# Design review: a minibinder against RutC

The target is aminoacrylate peracid reductase RutC.

Target sequence: MAREIIRVEPLSTYLDNWKAPTSAVTRHGDTVYVSGFPPFDPATGEVIDAPIERQTELVLEQMKLCLETAGSSLAHVLKCNVYCTSVEKFAAVNAVYKRYFPVDPPARIFVNVPAWPGHFDIEIDCVAAVK

Starting binder: SLSREERERAAERVVEAIRELIRENRRIVSALYRELRRLGADSDSPEARAVRRAIEAVDERFQRKHGYLLEAYKALKEGDEERAARALEELARQ

The two are predicted to dock like this:
Amino acid sequence: MAREIIRVEPLSTYLDNWKAPTSAVTRHGDTVYVSGFPPFDPATGEVIDAPIERQTELVLEQMKLCLETAGSSLAHVLKCNVYCTSVEKFAAVNAVYKRYFPVDPPARIFVNVPAWPGHFDIEIDCVAAVK
Amino acid sequence: SLSREERERAAERVVEAIRELIRENRRIVSALYRELRRLGADSDSPEARAVRRAIEAVDERFQRKHGYLLEAYKALKEGDEERAARALEELARQ
């Protein structure tokens, strides 16, 4: 069973424009791996300078789109990794995150990172099962 | 040449065209992935291969059209009407 590379437009185009050497989604058997993304403007792919709540919404909507394209869903996420530039944003990130994972949330780690190559504060990646 | 207000309105129309292109791409690709899953996501049948090629073709068309629309948007925001016009002309050939 070969590894499958799954493009997810418009996100894959936005990654290409960033020259990021990453696939939006890979799948092997019943397991789906979703990349982290900057909080892209959905129409233009510009990285949005916005409050952490809006950035968190964008990255989670991007994850949802990727999961659904790959035959998965937010309900089938096994693990999320949250990378954020400040622990002071923990409560705000969690408030948004709870809207996407209100029941039986996946395993998670919240990691503080110094900065991203860009003016934004958060990426979230995940591993999920296919439906 | 266009006033600043006219350029901003034109840029807004281009963004709306981008949103429509994204919605159309997602609708078509979602249907194709549903068909691929019906055929068996790991299937190597001729039917599954044809669906995968169709997904690739739809995404390649999206990439081209999105690229021209985004170029037109940026040109309008920068006041470069000639560049915007060339991008929209290229889009029309797609």
């Amino acid at each position: 069973m070969a590894r499958e590379i799954i493009r997810v437009e418009p996100l894959s185009t936005y990654l290409d424009n960033w020259k990021a050497p990453t696939s939006a989604v890979t799948r092997h058997g019943d397991t789906v791996y979703v990349s982290g993304f900057p909080p892209f403007d959905p129409a233009t792919g510009e990285v949005i300078d916005a409050p952490i709540e809006r950035q968190t919404e964008l990255v989670l909507e991007q994850m949802k789109l990727c999961l659904e394209t790959a035959g998965s869903s937010l309900a089938h996420v096994l693990k999320c990794n949250v990378y954020c530039t400040s622990v002071e944003k923990f409560a705000a990130v969690n408030a948004v995150y709870k809207r996407y994972f209100p029941v039986d949330p996946p395993a998670r780690i919240f990691v503080n990172v110094p900065a991203w190559p860009g003016h934004f504060d958060i990426e979230i990646d995940c591993v999920a099962a296919v439906k | 040449s266009l006033s600043r207000e006219e350029r901003e309105r034109a840029a807004e129309r281009v963004v709306e065209a981008i949103r429509e292109l994204i919605r159309e791409n997602r609708r078509i690709v979602s249907a194709l992935y549903r068909e691929l899953r019906r055929l068996g996501a790991d299937s190597d049948s001729p039917e599954a291969r044809a669906v995968r090629r169709a997904i690739e073709a739809v995404d390649e068309r999206f990439q081209r059209k999105h690229g021209y629309l985004l170029e037109a948007y940026k040109a309008l925001k920068e006041g470069d009407e000639e560049r915007a016009a060339r991008a929209l002309e290229e889009l029309a050939r797609q």

All structures and outcomes here are computed predictions, not measurements.

## Round 1: Phe62Tyr and Leu70Tyr

Once Phe62Tyr and Leu70Tyr enter the binder's second helix, the predicted interaction weakens sharply. Binder Tyr62 keeps phenylalanine's contacts with target Glu9 and Pro10, while Tyr70 stays against target Thr44 and adds a hydrogen bond to Glu46. However, target Glu9 loses its packing with binder Asp59 and its hydrogen bond to binder Gln63, which may outweigh the gain. The starting design remains the template, the base for further substitutions.

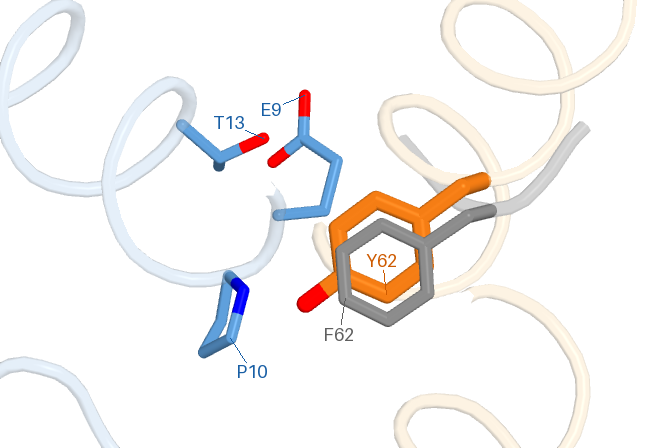
Phe62Tyr beside target Glu9, Pro10 and Thr13, with the old side chain gray, the new one orange and target residues blue. These views use one predicted model apiece and draw its polar contacts as dashes; the text counts only contacts that most of the models share.

## Round 2: Ile22Leu and Asp42Ser

Ile22Leu and Asp42Ser are predicted to make the design bind far worse. In the template, first-helix Ile22 rests on target Pro10 and loop residue Asp42 meets target Met1. The variant cannot be placed reliably, so contacts do not explain the decline.

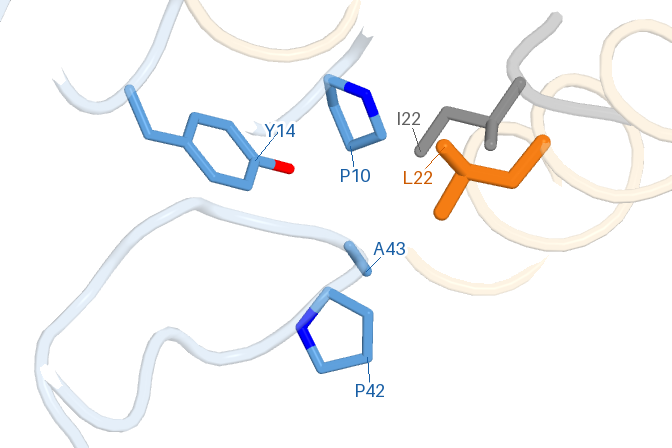
Ile22Leu near target Pro10, Tyr14, Pro42 and Ala43.

## Round 3: Arg26Asn and Leu70Tyr

The takeaway for Arg26Asn with Leu70Tyr is that predicted binding deteriorates. Binder position 26 still touches target Leu65, and Tyr70 again bonds to target Glu46. The same contacts with target Glu9 disappear as in round 1, which casts suspicion on the shared Leu70Tyr.

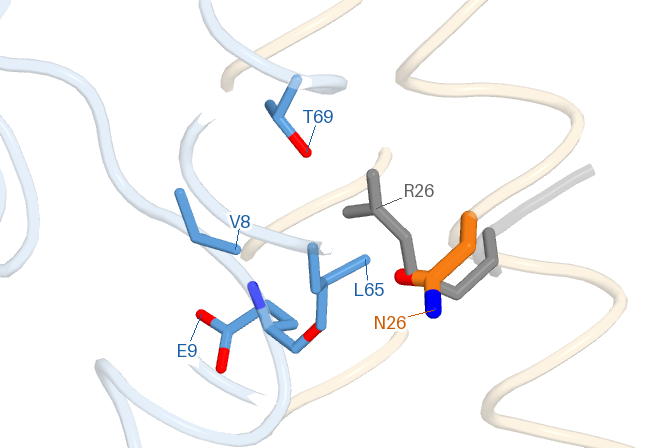
Arg26Asn near target Val8, Glu9, Leu65 and Thr69.

## Round 4: Tyr33Phe and Phe62Leu

Once Tyr33Phe and Phe62Leu are introduced, the modelled interaction strengthens. Binder residue 33 sheds its hydroxyl but still lies against target Ile6 and Thr69. The smaller Leu62 retains target Glu9 and releases Pro10, while binder Gln63 gains packing and a hydrogen bond with target Thr13. Phenylalanine may suit the largely nonpolar contact, or leucine may give its neighbour room; their effects cannot be separated. Both join the template.

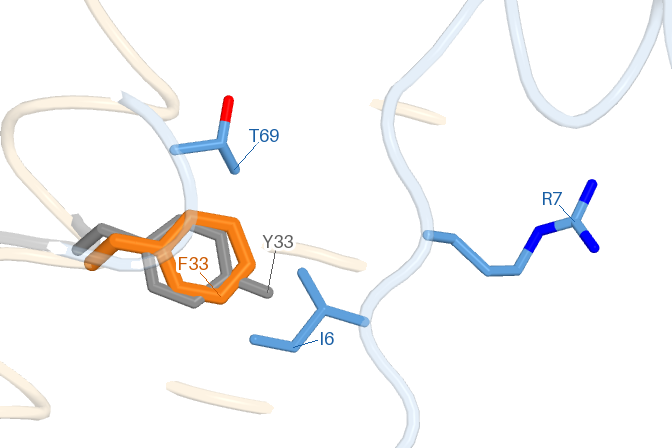
Tyr33Phe beside target Ile6, Arg7 and Thr69.

## Round 5: Arg26Trp and Leu70Tyr

Arg26Trp and Leu70Tyr are expected to make the new template bind much worse. The replaced residues contact target Leu65 and Thr44, respectively, and the variant has no dependable binding geometry. The aromatic rings may be too bulky for these sites.

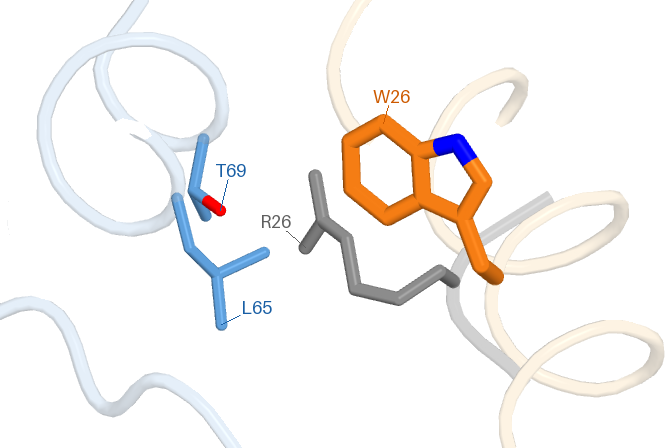
Arg26Trp near target Leu65 and Thr69, with the variant overlaid on the template's pose.

## Round 6: Ala41Pro and Gln63Asn

For Ala41Pro with Gln63Asn, predicted binding improves. In the binder's loop, Ala41 only grazes target Glu4 and Arg27, whereas Pro41 settles against that arginine. Binder Gln63 touches target Glu9 and Thr13 but hydrogen-bonds only to the threonine; the shorter Asn63 bonds to both. A stiffer loop and better-placed amide could each contribute, and both substitutions are carried forward.

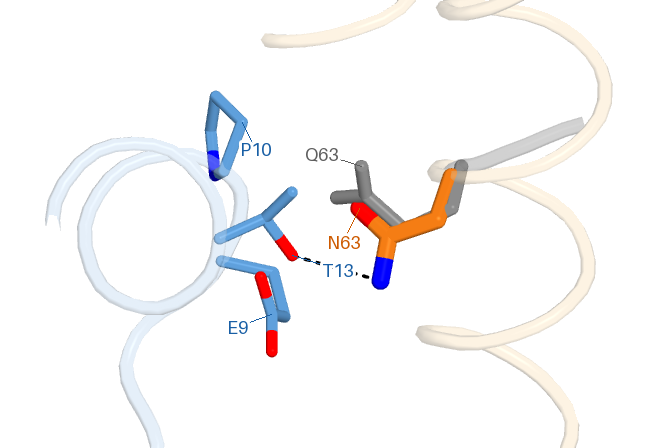
Gln63Asn beside target Glu9, Pro10 and Thr13.

## Round 7: Asn63Gln and Leu70Lys

With Asn63Gln and Leu70Lys in place, the computed interaction weakens greatly, leaving no trustworthy pose. The template's Asn63 bonds to target Glu9 and Thr13, and its Leu70 covers target Thr44. Earlier templates accommodate glutamine, so the charge replacing leucine is the likelier difficulty.

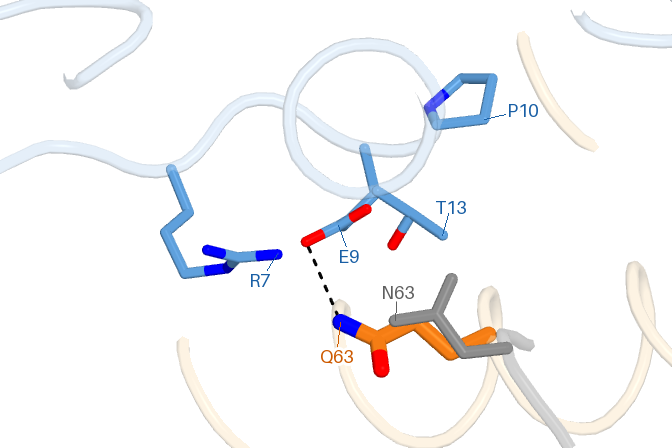
Asn63Gln near target Arg7, Glu9, Pro10 and Thr13.

## Round 8: Val15Lys and Leu62Trp

Val15Lys and Leu62Trp make the design a far poorer predicted binder. In the template, Val15 brushes target Ala43, and Leu62 now contacts both target Glu9 and Pro10. Tryptophan may crowd that patch, although the variant's placement is too uncertain to tell.

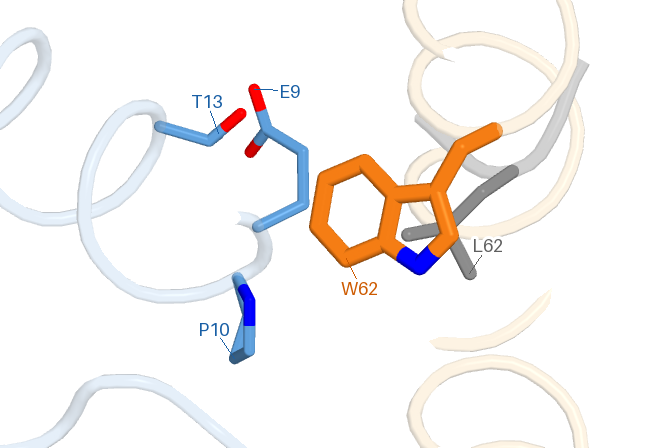
Leu62Trp near target Glu9, Pro10 and Thr13.

## Round 9: Asp59Asn and Leu62Pro

The takeaway for Asp59Asn with Leu62Pro is a steep fall in predicted binding. Both original residues lean on target Glu9, and no convincing complex emerges without them. Proline lacks a backbone hydrogen-bond donor and plausibly distorts the binder's second helix.

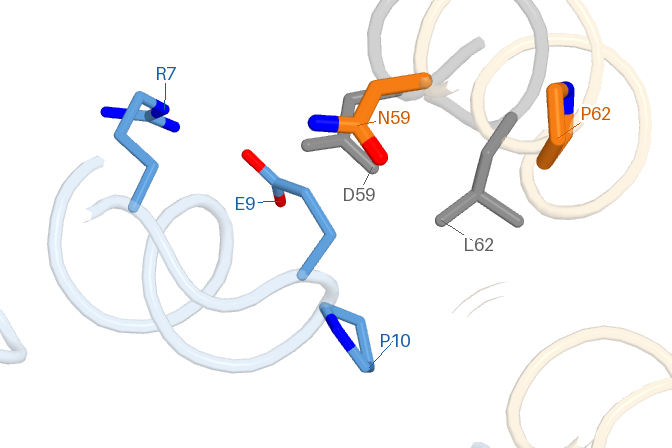
Asp59Asn and Leu62Pro near target Arg7, Glu9 and Pro10.

## Round 10: Arg37Asn and Asp42Trp

Once Arg37Asn and Asp42Trp are introduced, the predicted interaction weakens severely. The template's Arg37 hydrogen-bonds to the backbone of target Thr69 and lies against Gly71; asparagine merely skims target Arg27 and Gly71. Binder Asp42 touches target Met1 and forms a salt bridge with target Arg27, whereas tryptophan meets target Arg3. Binder Pro41 also leaves target Arg27, suggesting that the loop loses its anchor.

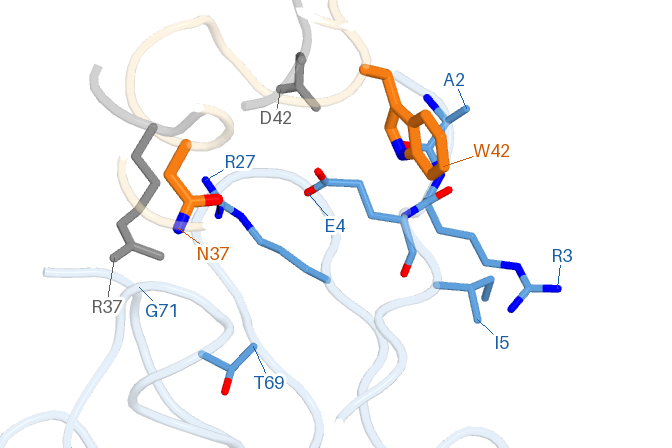
Asp42Trp and Arg37Asn among target residues including Arg3, Arg27, Thr69 and Gly71.

## Round 11: Leu62Tyr and Asn63Gln

Leu62Tyr and Asn63Gln are predicted to make binding far worse. Both enlarge side chains facing target Glu9, Pro10 and Thr13. Crowding is plausible, but no reliable arrangement is available to confirm it.

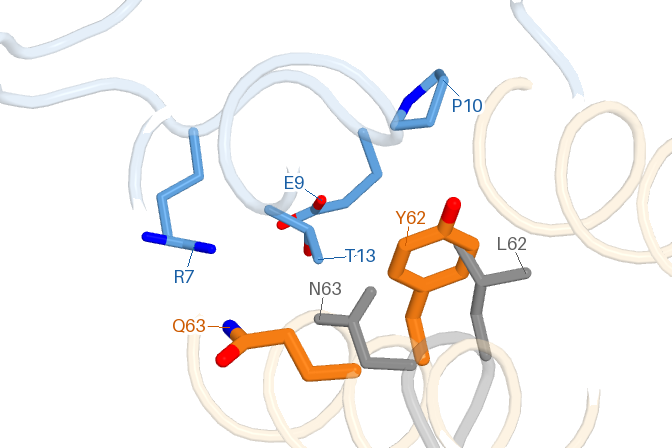
Asn63Gln and Leu62Tyr near target Arg7, Glu9, Pro10 and Thr13.

## Round 12: Leu62Tyr and Asn63Gly

For Leu62Tyr with Asn63Gly, computed binding deteriorates heavily, and the pose is again unresolved. Shrinking the neighbour does not rescue the tyrosine variant. Glycine also removes the amide that bonds to target Glu9 and Thr13, and may loosen the helix.

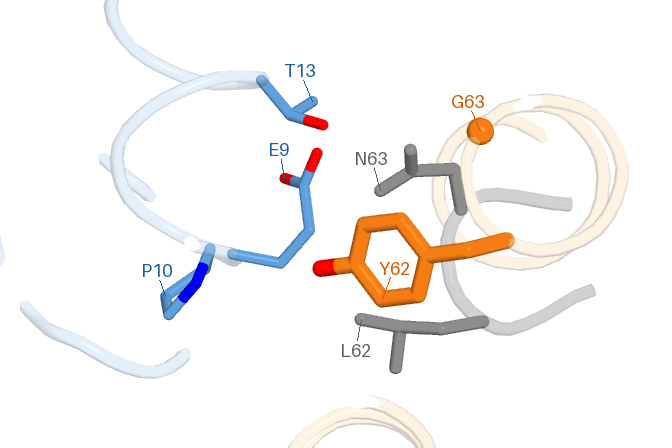
Leu62Tyr and Asn63Gly near target Glu9, Pro10 and Thr13.

## Round 13: Arg37Lys and Asp42Trp

With Arg37Lys and Asp42Trp introduced, the modelled interaction weakens sharply. Lysine keeps arginine's charge but loses the bond to target Thr69, only grazing target Lys131. Tryptophan spreads over target Met1, Glu4, Arg27, His28 and Gly29, yet target Arg27 loses its salt bridge and its contact with binder Pro41. Broader packing apparently cannot replace these specific interactions.

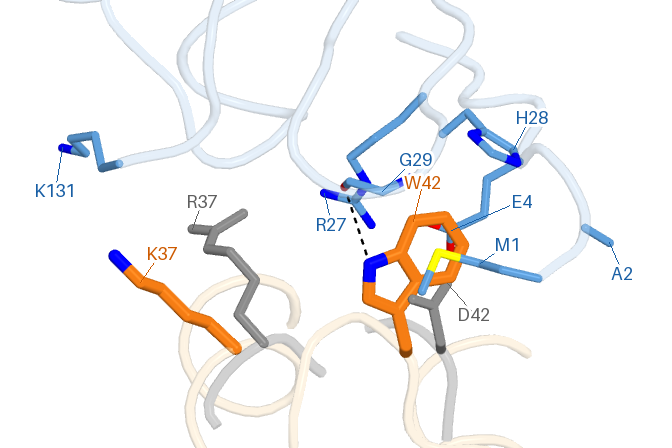
Asp42Trp and Arg37Lys among target residues including Met1, Glu4, Arg27 and Lys131.

## Round 14: Asn25Ser and Arg37Leu

Asn25Ser and Arg37Leu are expected to make the design bind much worse. Serine gives up a marginal contact with target Glu9. Leucine reaches target Gly71 and Val130 but cannot reproduce arginine's backbone bond. Binder Arg26 also loses its bond to target Thr69, and binder Leu62 leaves target Pro10, suggesting a wider shift.

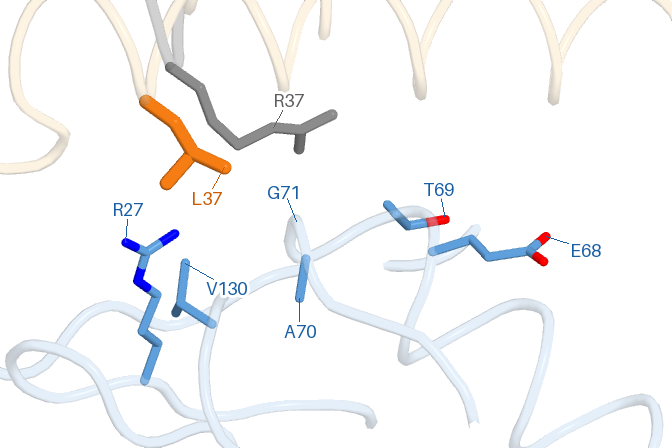
Arg37Leu among target residues including Thr69, Gly71 and Val130.

## Round 15: Ile22Leu and Asn63Gln

The takeaway for Ile22Leu with Asn63Gln is that predicted binding declines. Leucine preserves the contact with target Pro10, while glutamine bonds to target Thr13 but only packs against Glu9. Binder Leu62 loses target Glu9 and Pro10, and binder His66 loses its hydrogen bond to target Tyr14. Either substitution could be nudging the second helix away.

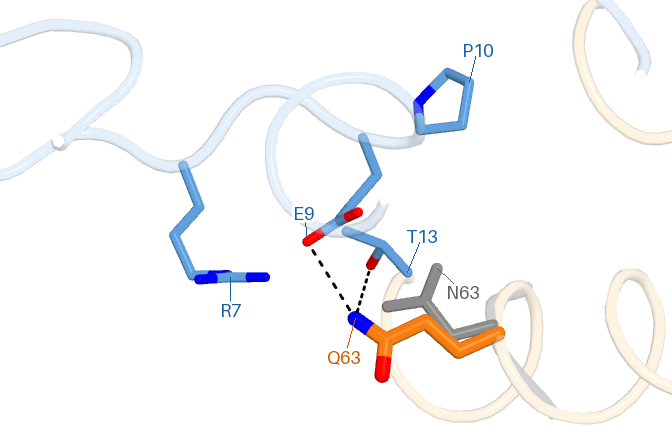
Asn63Gln beside target Arg7, Glu9, Pro10 and Thr13.

## Round 16: Leu36Val and Leu62Ile

Once Leu36Val and Leu62Ile are introduced, the predicted interaction weakens greatly, with no credible placement. The template's Leu36 scarcely reaches target Glu4, while its Leu62 sits against target Glu9 and Pro10. Both replacements branch next to the backbone, which may disturb the helices or their packing.

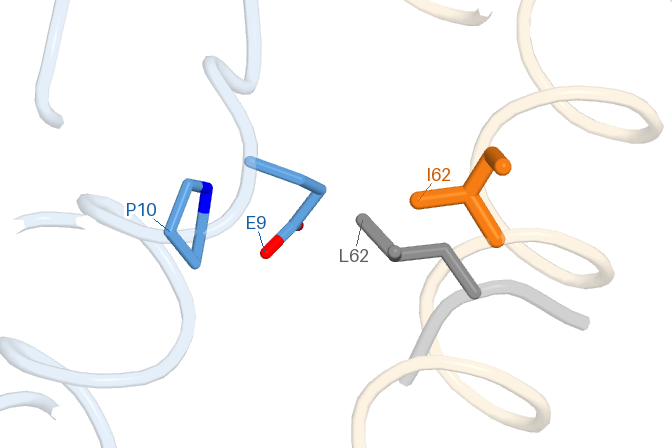
Leu62Ile near target Glu9 and Pro10.

## Round 17: Arg26Lys and Arg37Ile

Arg26Lys and Arg37Ile make modelled binding far worse. Lysine keeps target Leu65 and gains a salt bridge with target Glu68, while isoleucine trades target Gly71 for Val130. Binder Phe33 and His66 add contacts with target Ala70 and Pro10, respectively. These gains seem insufficient to offset losing both arginines' bonds to target Thr69, along with the loop's packing and salt bridge at target Arg27.

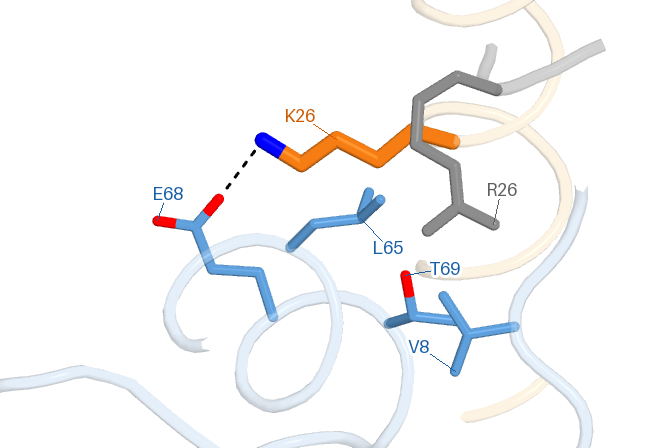
Arg26Lys beside target Val8, Leu65, Glu68 and Thr69.

## What this target wants

The best design is the round 6 template, carrying Tyr33Phe, Ala41Pro, Phe62Leu and Gln63Asn. Its interface is confidently modelled, and its predicted binding is far better than the starting design's.

Final binder: SLSREERERAAERVVEAIRELIRENRRIVSALFRELRRLGPDSDSPEARAVRRAIEAVDERLNRKHGYLLEAYKALKEGDEERAARALEELARQ

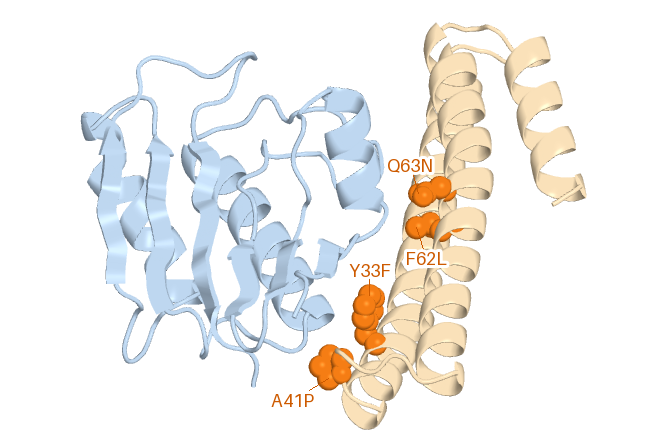
The final complex, with the target pale blue, the binder pale orange and side chains changed from the start as orange spheres.

Because every round pairs two substitutions, individual preferences are inferences. Around target Glu9, Pro10 and Thr13, the predictions favor leucine at binder position 62 and a short hydrogen-bonding amide at 63, supported by binder Ile22 and Asp59. Around target Thr69, they favor hydrogen-bonding arginines at binder positions 26 and 37, with a nonpolar ring at 33. At target Arg27, they favor a binder loop with proline at 41 and an acidic residue at 42. Binder Ile18, His66, Leu70 and Tyr73 complete the interface across target Tyr14, Ala43 and Thr44.

The predictions disfavor designs with tyrosine, tryptophan, proline or isoleucine at binder position 62, tyrosine or lysine at 70, or any tested replacement of binder Ile22, Arg26, Arg37 or Asp42. Above all, they favor preserving the polar links to target Glu9, Arg27 and Thr69 over adding contacts at their expense.